Designing a minibinder against an Armatimonadota cupin domain-containing protein

Target sequence: MAKISIDSLVEFGDTFVRKNLADIPELQMNLVTLPAGQSLPAHNANSNVRLLVLQGELTVDVAGDMITLGVHEMADTTTGTPMQIMNKSAVDTAFLVIKTPNPES

Starting binder, 82 residues: MSLEEAAEELRRQIAEAAAKSPEIRREFEKMSKRPAFDIYLSQVVQYRRQGLSLDEIVEIFEKIGDSPYFVKLLRAFAEAQR

Backbone model:
Amino acid sequence: MAKISIDSLVEFGDTFVRKNLADIPELQMNLVTLPAGQSLPAHNANSNVRLLVLQGELTVDVAGDMITLGVHEMADTTTGTPMQIMNKSAVDTAFLVIKTPNPES
Amino acid sequence: MSLEEAAEELRRQIAEAAAKSPEIRREFEKMSKRPAFDIYLSQVVQYRRQGLSLDEIVEIFEKIGDSPYFVKLLRAFAEAQR
Repeated sequence: MAKISIDSLVEFGDTFVRKNLADIPELQMNLVTLPAGQSLPAHNANSNVRLLVLQGELTVDVAGDMITLGVHEMADTTTGTPMQIMNKSAVDTAFLVIKTPNPES
Repeated sequence: MSLEEAAEELRRQIAEAAAKSPEIRREFEKMSKRPAFDIYLSQVVQYRRQGLSLDEIVEIFEKIGDSPYFVKLLRAFAEAQR
């Protein structure tokens, strides 16, 4: 049994930061931090993806549908779906990216 | 040409390069087992249709950061195309 303190891992850099929390065949989990006003490039989801906001605010484009997520809100999408993760807010944002199955395995 | 047809053509071009490069062949063999490979190939075609170079596309995949095996393959392929 291992305890992970996510608060101790949140770290903001000049661009997004990704830290792996779980890496097994069934599931990949990463902590992602995205500075205020920054966005990741649009791409197609490489697995079934769940996003969970831990602090701040995300705007997510899922196949043309814009969704805003605040703290403890989630969105999900399926493999192949076009998506873009954006921080259009004025605050630095931290969120979990949970993928099932693990696309790296 | 449809996106699917263009992605399949790109797959053939990478396979062709793999015959000439052990580095590309090794990474191609790893990627060919992954279901996401077709998704990544289609994504490259979409970026090319937007006018991006292979080098710019490698940068985008690096920024997204969720496809390290594909980044290795695409970088090696891009270098071979110069």

The target site comprised strand residues, including R18, H43, N44 and K99, and loops bearing F16, P41, N46, T79 and P103 to S105. The binder faced it with helices 3 to 5 and nearby loops. All structures and binding effects here were computed, and would need confirming by experiment.

The first mutant was I39->Q + D66->Y. In helix 3, I39 had packed on target N44 and T79, while loop residue D66 had hydrogen-bonded to target N46 and formed a salt bridge with K99. Predicted affinity fell, and no reliable pose emerged. Losing either a nonpolar contact or a charge pair could have been responsible.

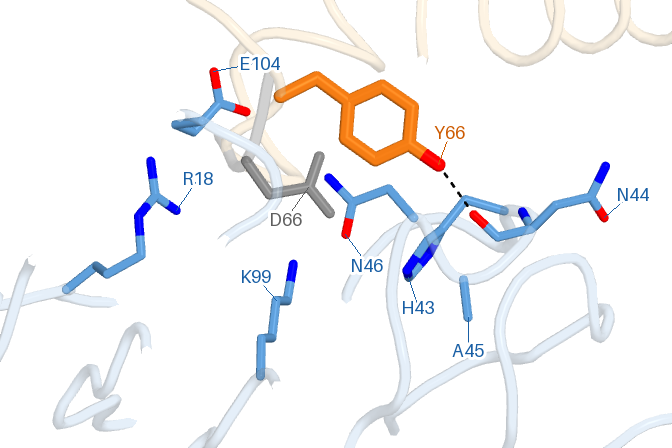
D66->Y near target N46 and K99, with the old side chain gray, the new one orange and target residues blue. In every panel, a dashed line is a polar contact in that particular model; the discussion ignores those that don't recur across predictions.

In Q46->E + Y47->W + K63->Y + Y69->R, Q46 and Y47 of helix 3 had hydrogen-bonded to target N44 and the A42 backbone, respectively. K63 of helix 4 had rested on target P41, and Y69 of helix 5 had grazed E104. The mutant scored far above the start and became the running best. E46 kept its bond, W47 packed on target H43, Y63 covered target F16 and P41, and R69 remained peripheral. Added aromatic packing probably helped, though no substitution was isolated.

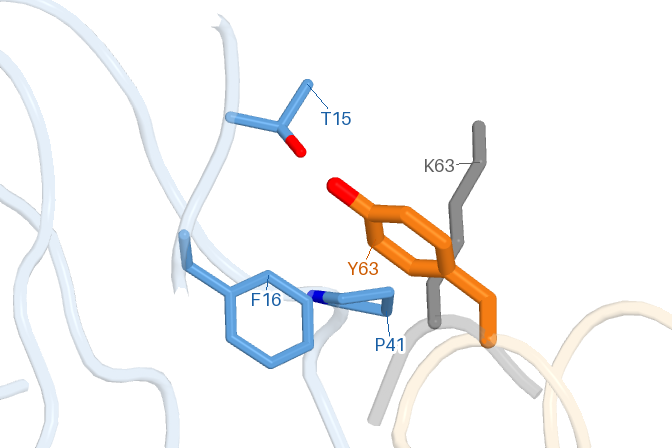
K63->Y beside target F16 and P41.

Next came R34->H + I39->L + S67->R. Loop residues R34 and S67 had respectively bonded to the backbone of target E104 and brushed that residue; I39 lay on target N44 and T79. The model made binding far less likely. Without a dependable pose, the cause stayed unclear.

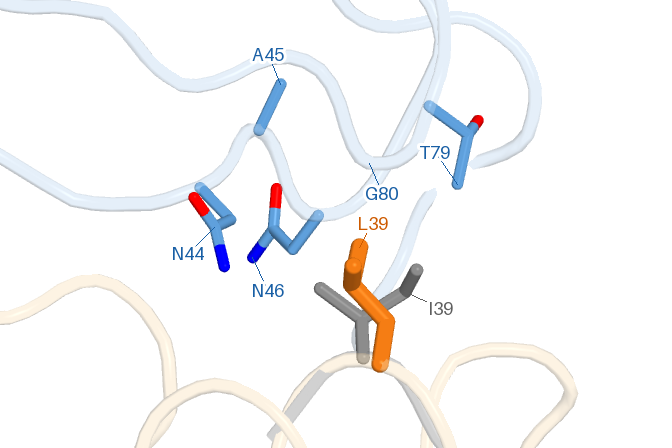
I39->L laid onto the earlier design's pose, near target N44 and T79.

R34->F + E46->D + I64->F altered the bonds to target E104 and N44, along with a helix 4 residue that packed on target P41 and H43 and bonded to R18 through its backbone. Predicted affinity dropped sharply. F34 packed on target E104 and S105, and F64 added target L40, but D46 made no steady contact and W47 left target H43. Aspartate was perhaps too short to reach N44.

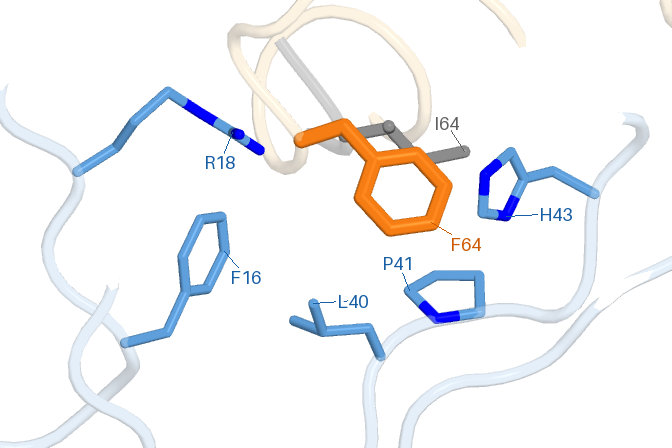
I64->F among target L40, P41 and H43.

D66->P replaced the residue that paired with target K99 and bonded to target N46 through its backbone. This was predicted to diminish binding greatly, and no convincing pose remained. Proline has neither a charge nor a backbone NH, so it plausibly removed both interactions.

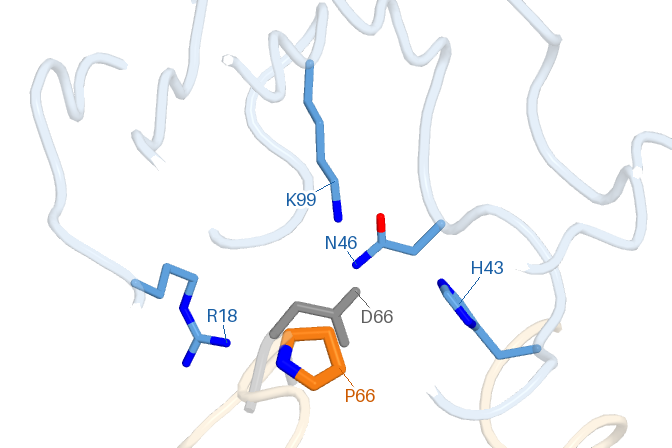
D66->P near target N46 and K99.

A36->R + I39->L + Q43->E + I64->V followed. In helix 3, A36 had skimmed target N46 and P103, and Q43 had packed on target H43 and bonded to N44; I39 and I64 held their earlier contacts. The mutant scored far below the running best and could not be placed reliably. Glutamate cannot donate a hydrogen bond as glutamine does, one of several possible causes.

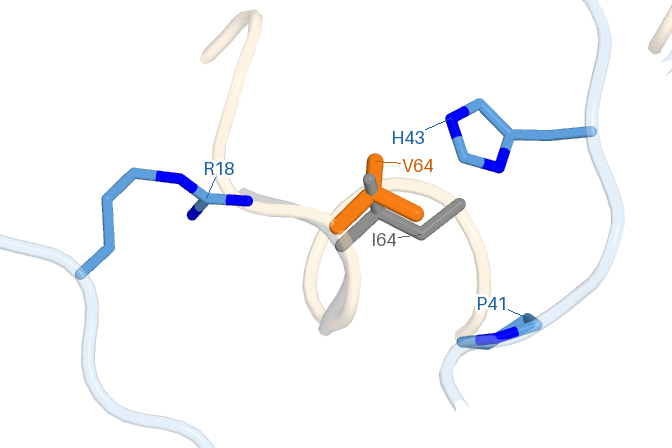
I64->V laid onto the earlier design's pose, near target P41 and H43.

Before Y40->L + I64->L + R69->M, Y40 of helix 3 had packed on target N46 and bonded to N46 and E104, I64 lay on target P41 and H43, and R69 grazed E104. The modelled interface deteriorated badly. Binder L40 hardly reached target N46, L64 lost target H43, and M69 stayed marginal. The missing tyrosine ring and hydroxyl were a likely cost.

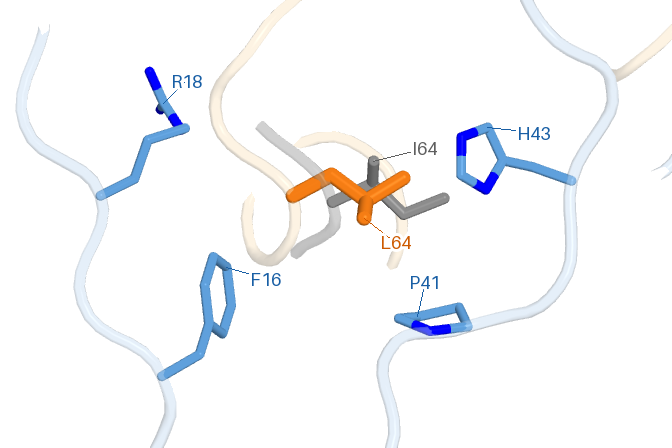
I64->L beside target P41 and H43.

Q43->K + R69->K exchanged the glutamine on target H43 and N44 and the arginine near target E104. By the model, binding became much less likely. K69 bonded to E104 and K43 kept a bond to N44, but K43 lost the N44 backbone and H43. Binder E46, W47 and I60 also lost contacts, suggesting that glutamine had helped seat the helices.

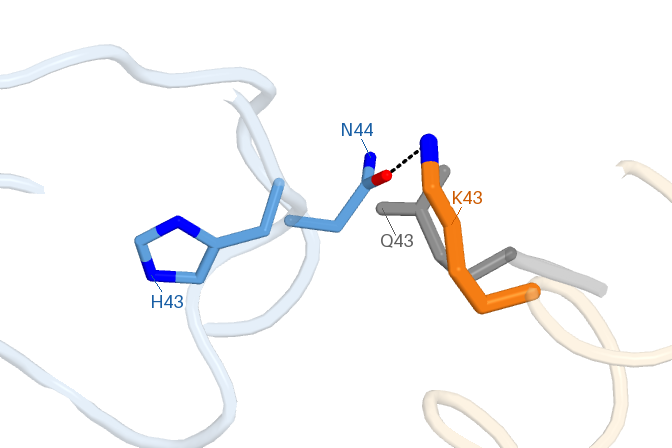
Q43->K beside target H43 and N44.

I39->V shortened the side chain lying on target N44 and T79. It was predicted to boost binding and was carried forward. V39 packed on target N44 and G80, so a smaller branched residue apparently fitted this spot better.

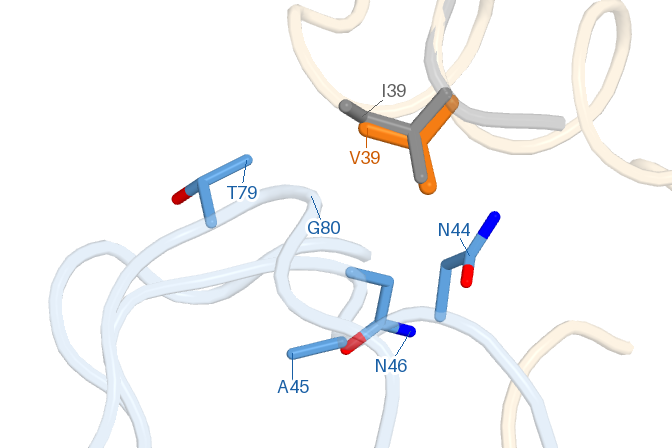
I39->V near target N44, T79 and G80.

In R34->H + Y40->D + I64->V, R34 had by now formed a salt bridge with target E104, Y40 bonded to target N46 and E104, and I64 covered P41 and H43. This scored below the running best. H34 moved to target S105, D40 kept only N46, V64 lost H43, and D66 lost its backbone bond to N46. The shorter side chains probably reached too little of the site.

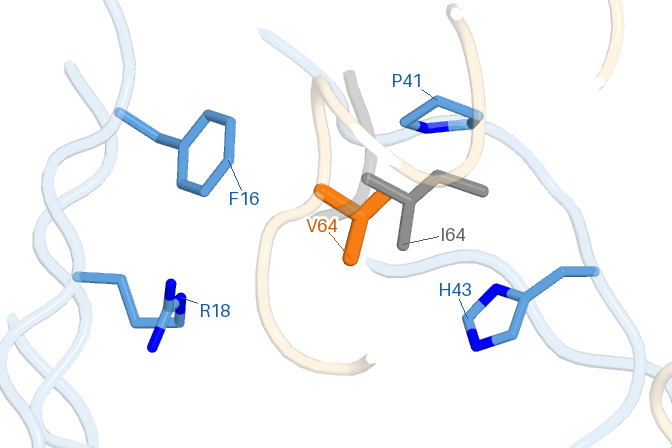
I64->V near target P41 and H43.

R34->N + I64->L + R69->K again changed the two arginines at target E104 and the isoleucine on target P41 and H43. The modelled interface improved, making this the running best. N34 bonded to the backbone of target P103, K69 bonded to that of E104 and S105, and L64 kept the isoleucine's contacts. Bonds to this loop's backbone may have outweighed the lost salt bridge.

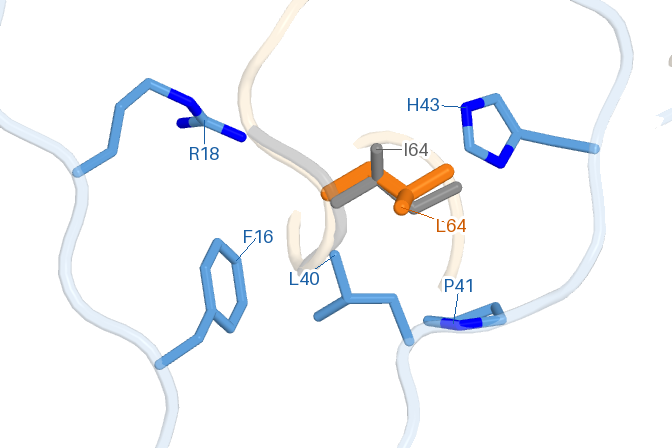
I64->L among target L40, P41 and H43.

D66->L + P68->K replaced the partner of target K99 and N46 and a helix 5 proline packed on target E104. Predicted affinity was about unchanged, and the pair was not kept. L66 lost the salt bridge but packed on target H43 and still bonded to N46. K68 added a backbone bond to E104, possibly offsetting the loss.

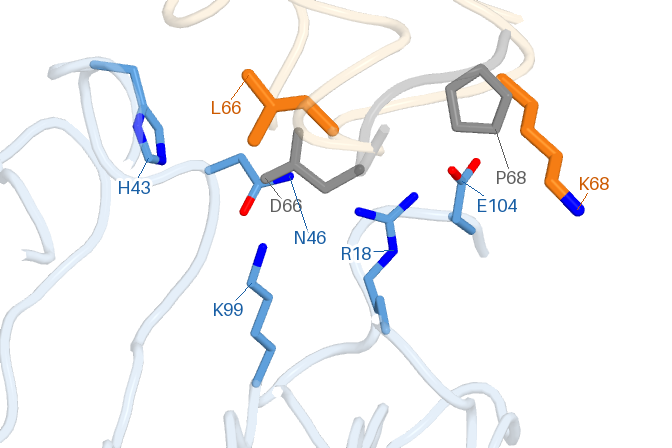
D66->L + P68->K near target H43, K99 and E104.

D66->L was then made alone, again removing the carboxylate at target K99. It scored far below the running best. L66 made the same contacts as in the previous mutant, while K69 lost target S105. The comparison suggested that the charge mattered and that K68 had compensated for its absence.

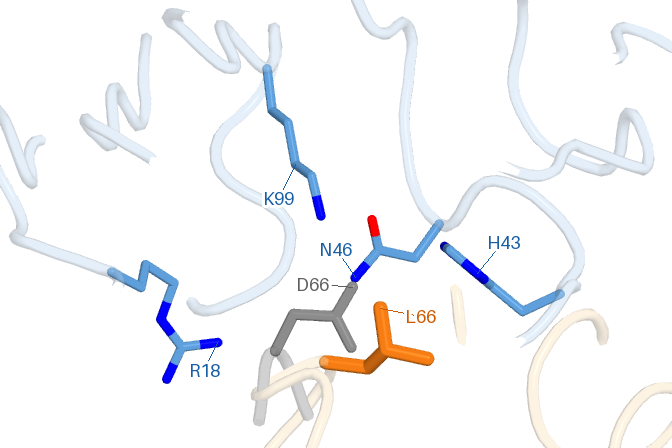
D66->L near target H43, N46 and K99.

L64->I + P68->S varied the residues packed on target P41 and H43 and on target E104. The score stayed roughly level, so the running best stood. I64 matched leucine's contacts, and S68 bonded to E104 through backbone and side chain. However, G65 lost target R18, and D66, though gaining target Q28, sat near the like-charged E104. These effects may have cancelled.

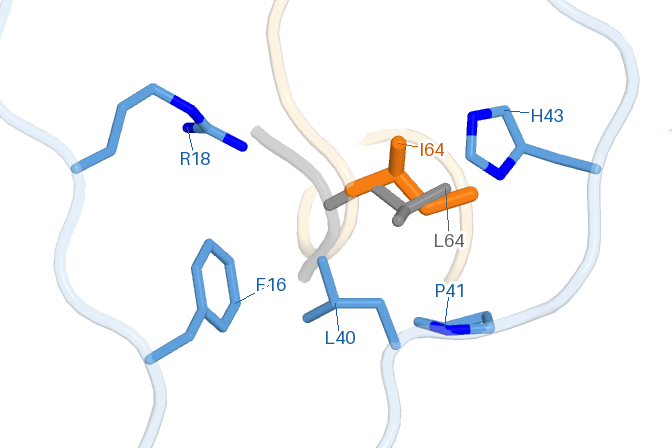
L64->I beside target P41 and H43.

E27->I + P68->K combined a helix 2 position lacking steady target contact with the proline on target E104. Predicted affinity rose, and both substitutions were kept. I27 remained off the interface, while K68 packed on E104 and bonded to it through the backbone NH that proline lacks. D66 gained a salt bridge with target R18, although G65 lost R18 and K69 lost S105. K68 was the likelier contributor, but I27 was not tested alone.

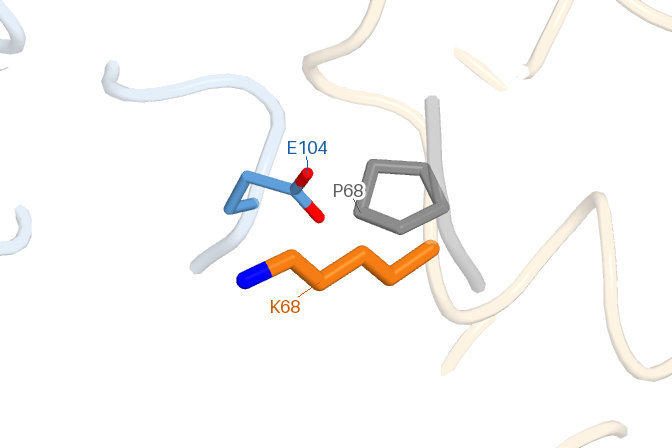
P68->K beside target E104.

A36->H + Y40->A changed two residues packed on target N46, with Y40 also hydrogen-bonded to it. The mutant was far less likely to bind, by the model, and had no trustworthy pose. Histidine may have crowded N46, or alanine may have left it uncovered.

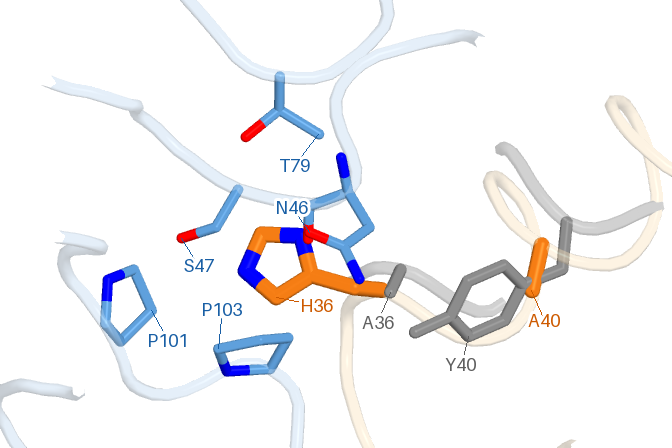
A36->H + Y40->A around target N46 and P103.

In V39->A + I60->Q + Y63->F + L64->W, V39 had lain on target N44 and G80, and the three helix 4 residues had surrounded target P41. The modelled interface deteriorated greatly. F63 kept target F16 and P41, and W64 added target L40, but A39 and Q60 made only glancing contact, and D66 lost target R18 and Q28. Looser packing and a bulky tryptophan could both have contributed.

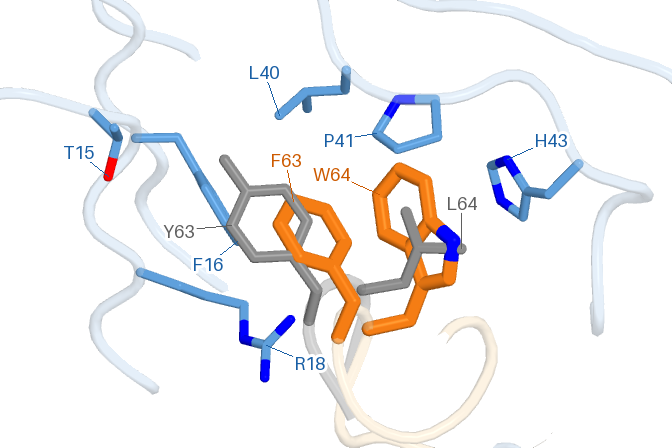
L64->W + Y63->F near target F16, L40 and P41.

The best design overall scored far above the start and had a confidently predicted interface. It carried E27->I + R34->N + I39->V + Q46->E + Y47->W + K63->Y + I64->L + P68->K + Y69->K.

Final binder: MSLEEAAEELRRQIAEAAAKSPEIRRIFEKMSKNPAFDVYLSQVVEWRRQGLSLDEIVEIFEYLGDSKKFVKLLRAFAEAQR

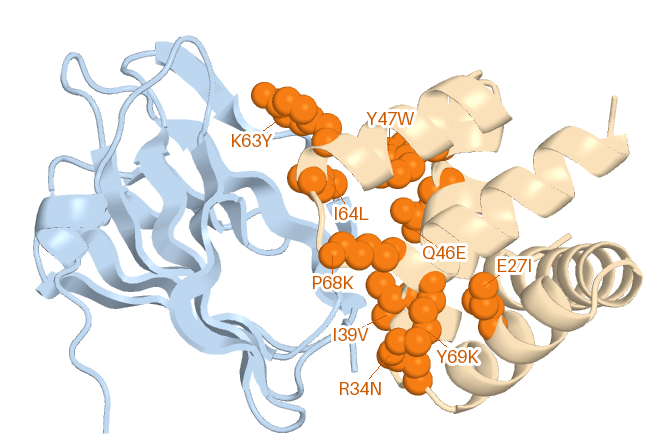
The final complex, target pale blue and binder pale orange, with side chains that differ from the start as orange spheres.

The predictions favored nonpolar cover for target F16, P41 and H43, supplied by binder W47, I60, Y63 and leucine or isoleucine at 64. Around target N44 and N46, they favored a small A36, a compact V39, and hydrogen bonds from Y40, Q43 and E46. They also favored aspartate at binder position 66, facing target R18 and K99, and hydrogen bonds to the target's P103 to S105 loop from N34, K68 and K69.

The clearest substitutions to avoid were proline or leucine alone at binder position 66. Mutants that replaced Y40 or Q43, shortened E46, enlarged A36, or put valine or an aromatic residue at 64 also scored lower, though always with other substitutions present.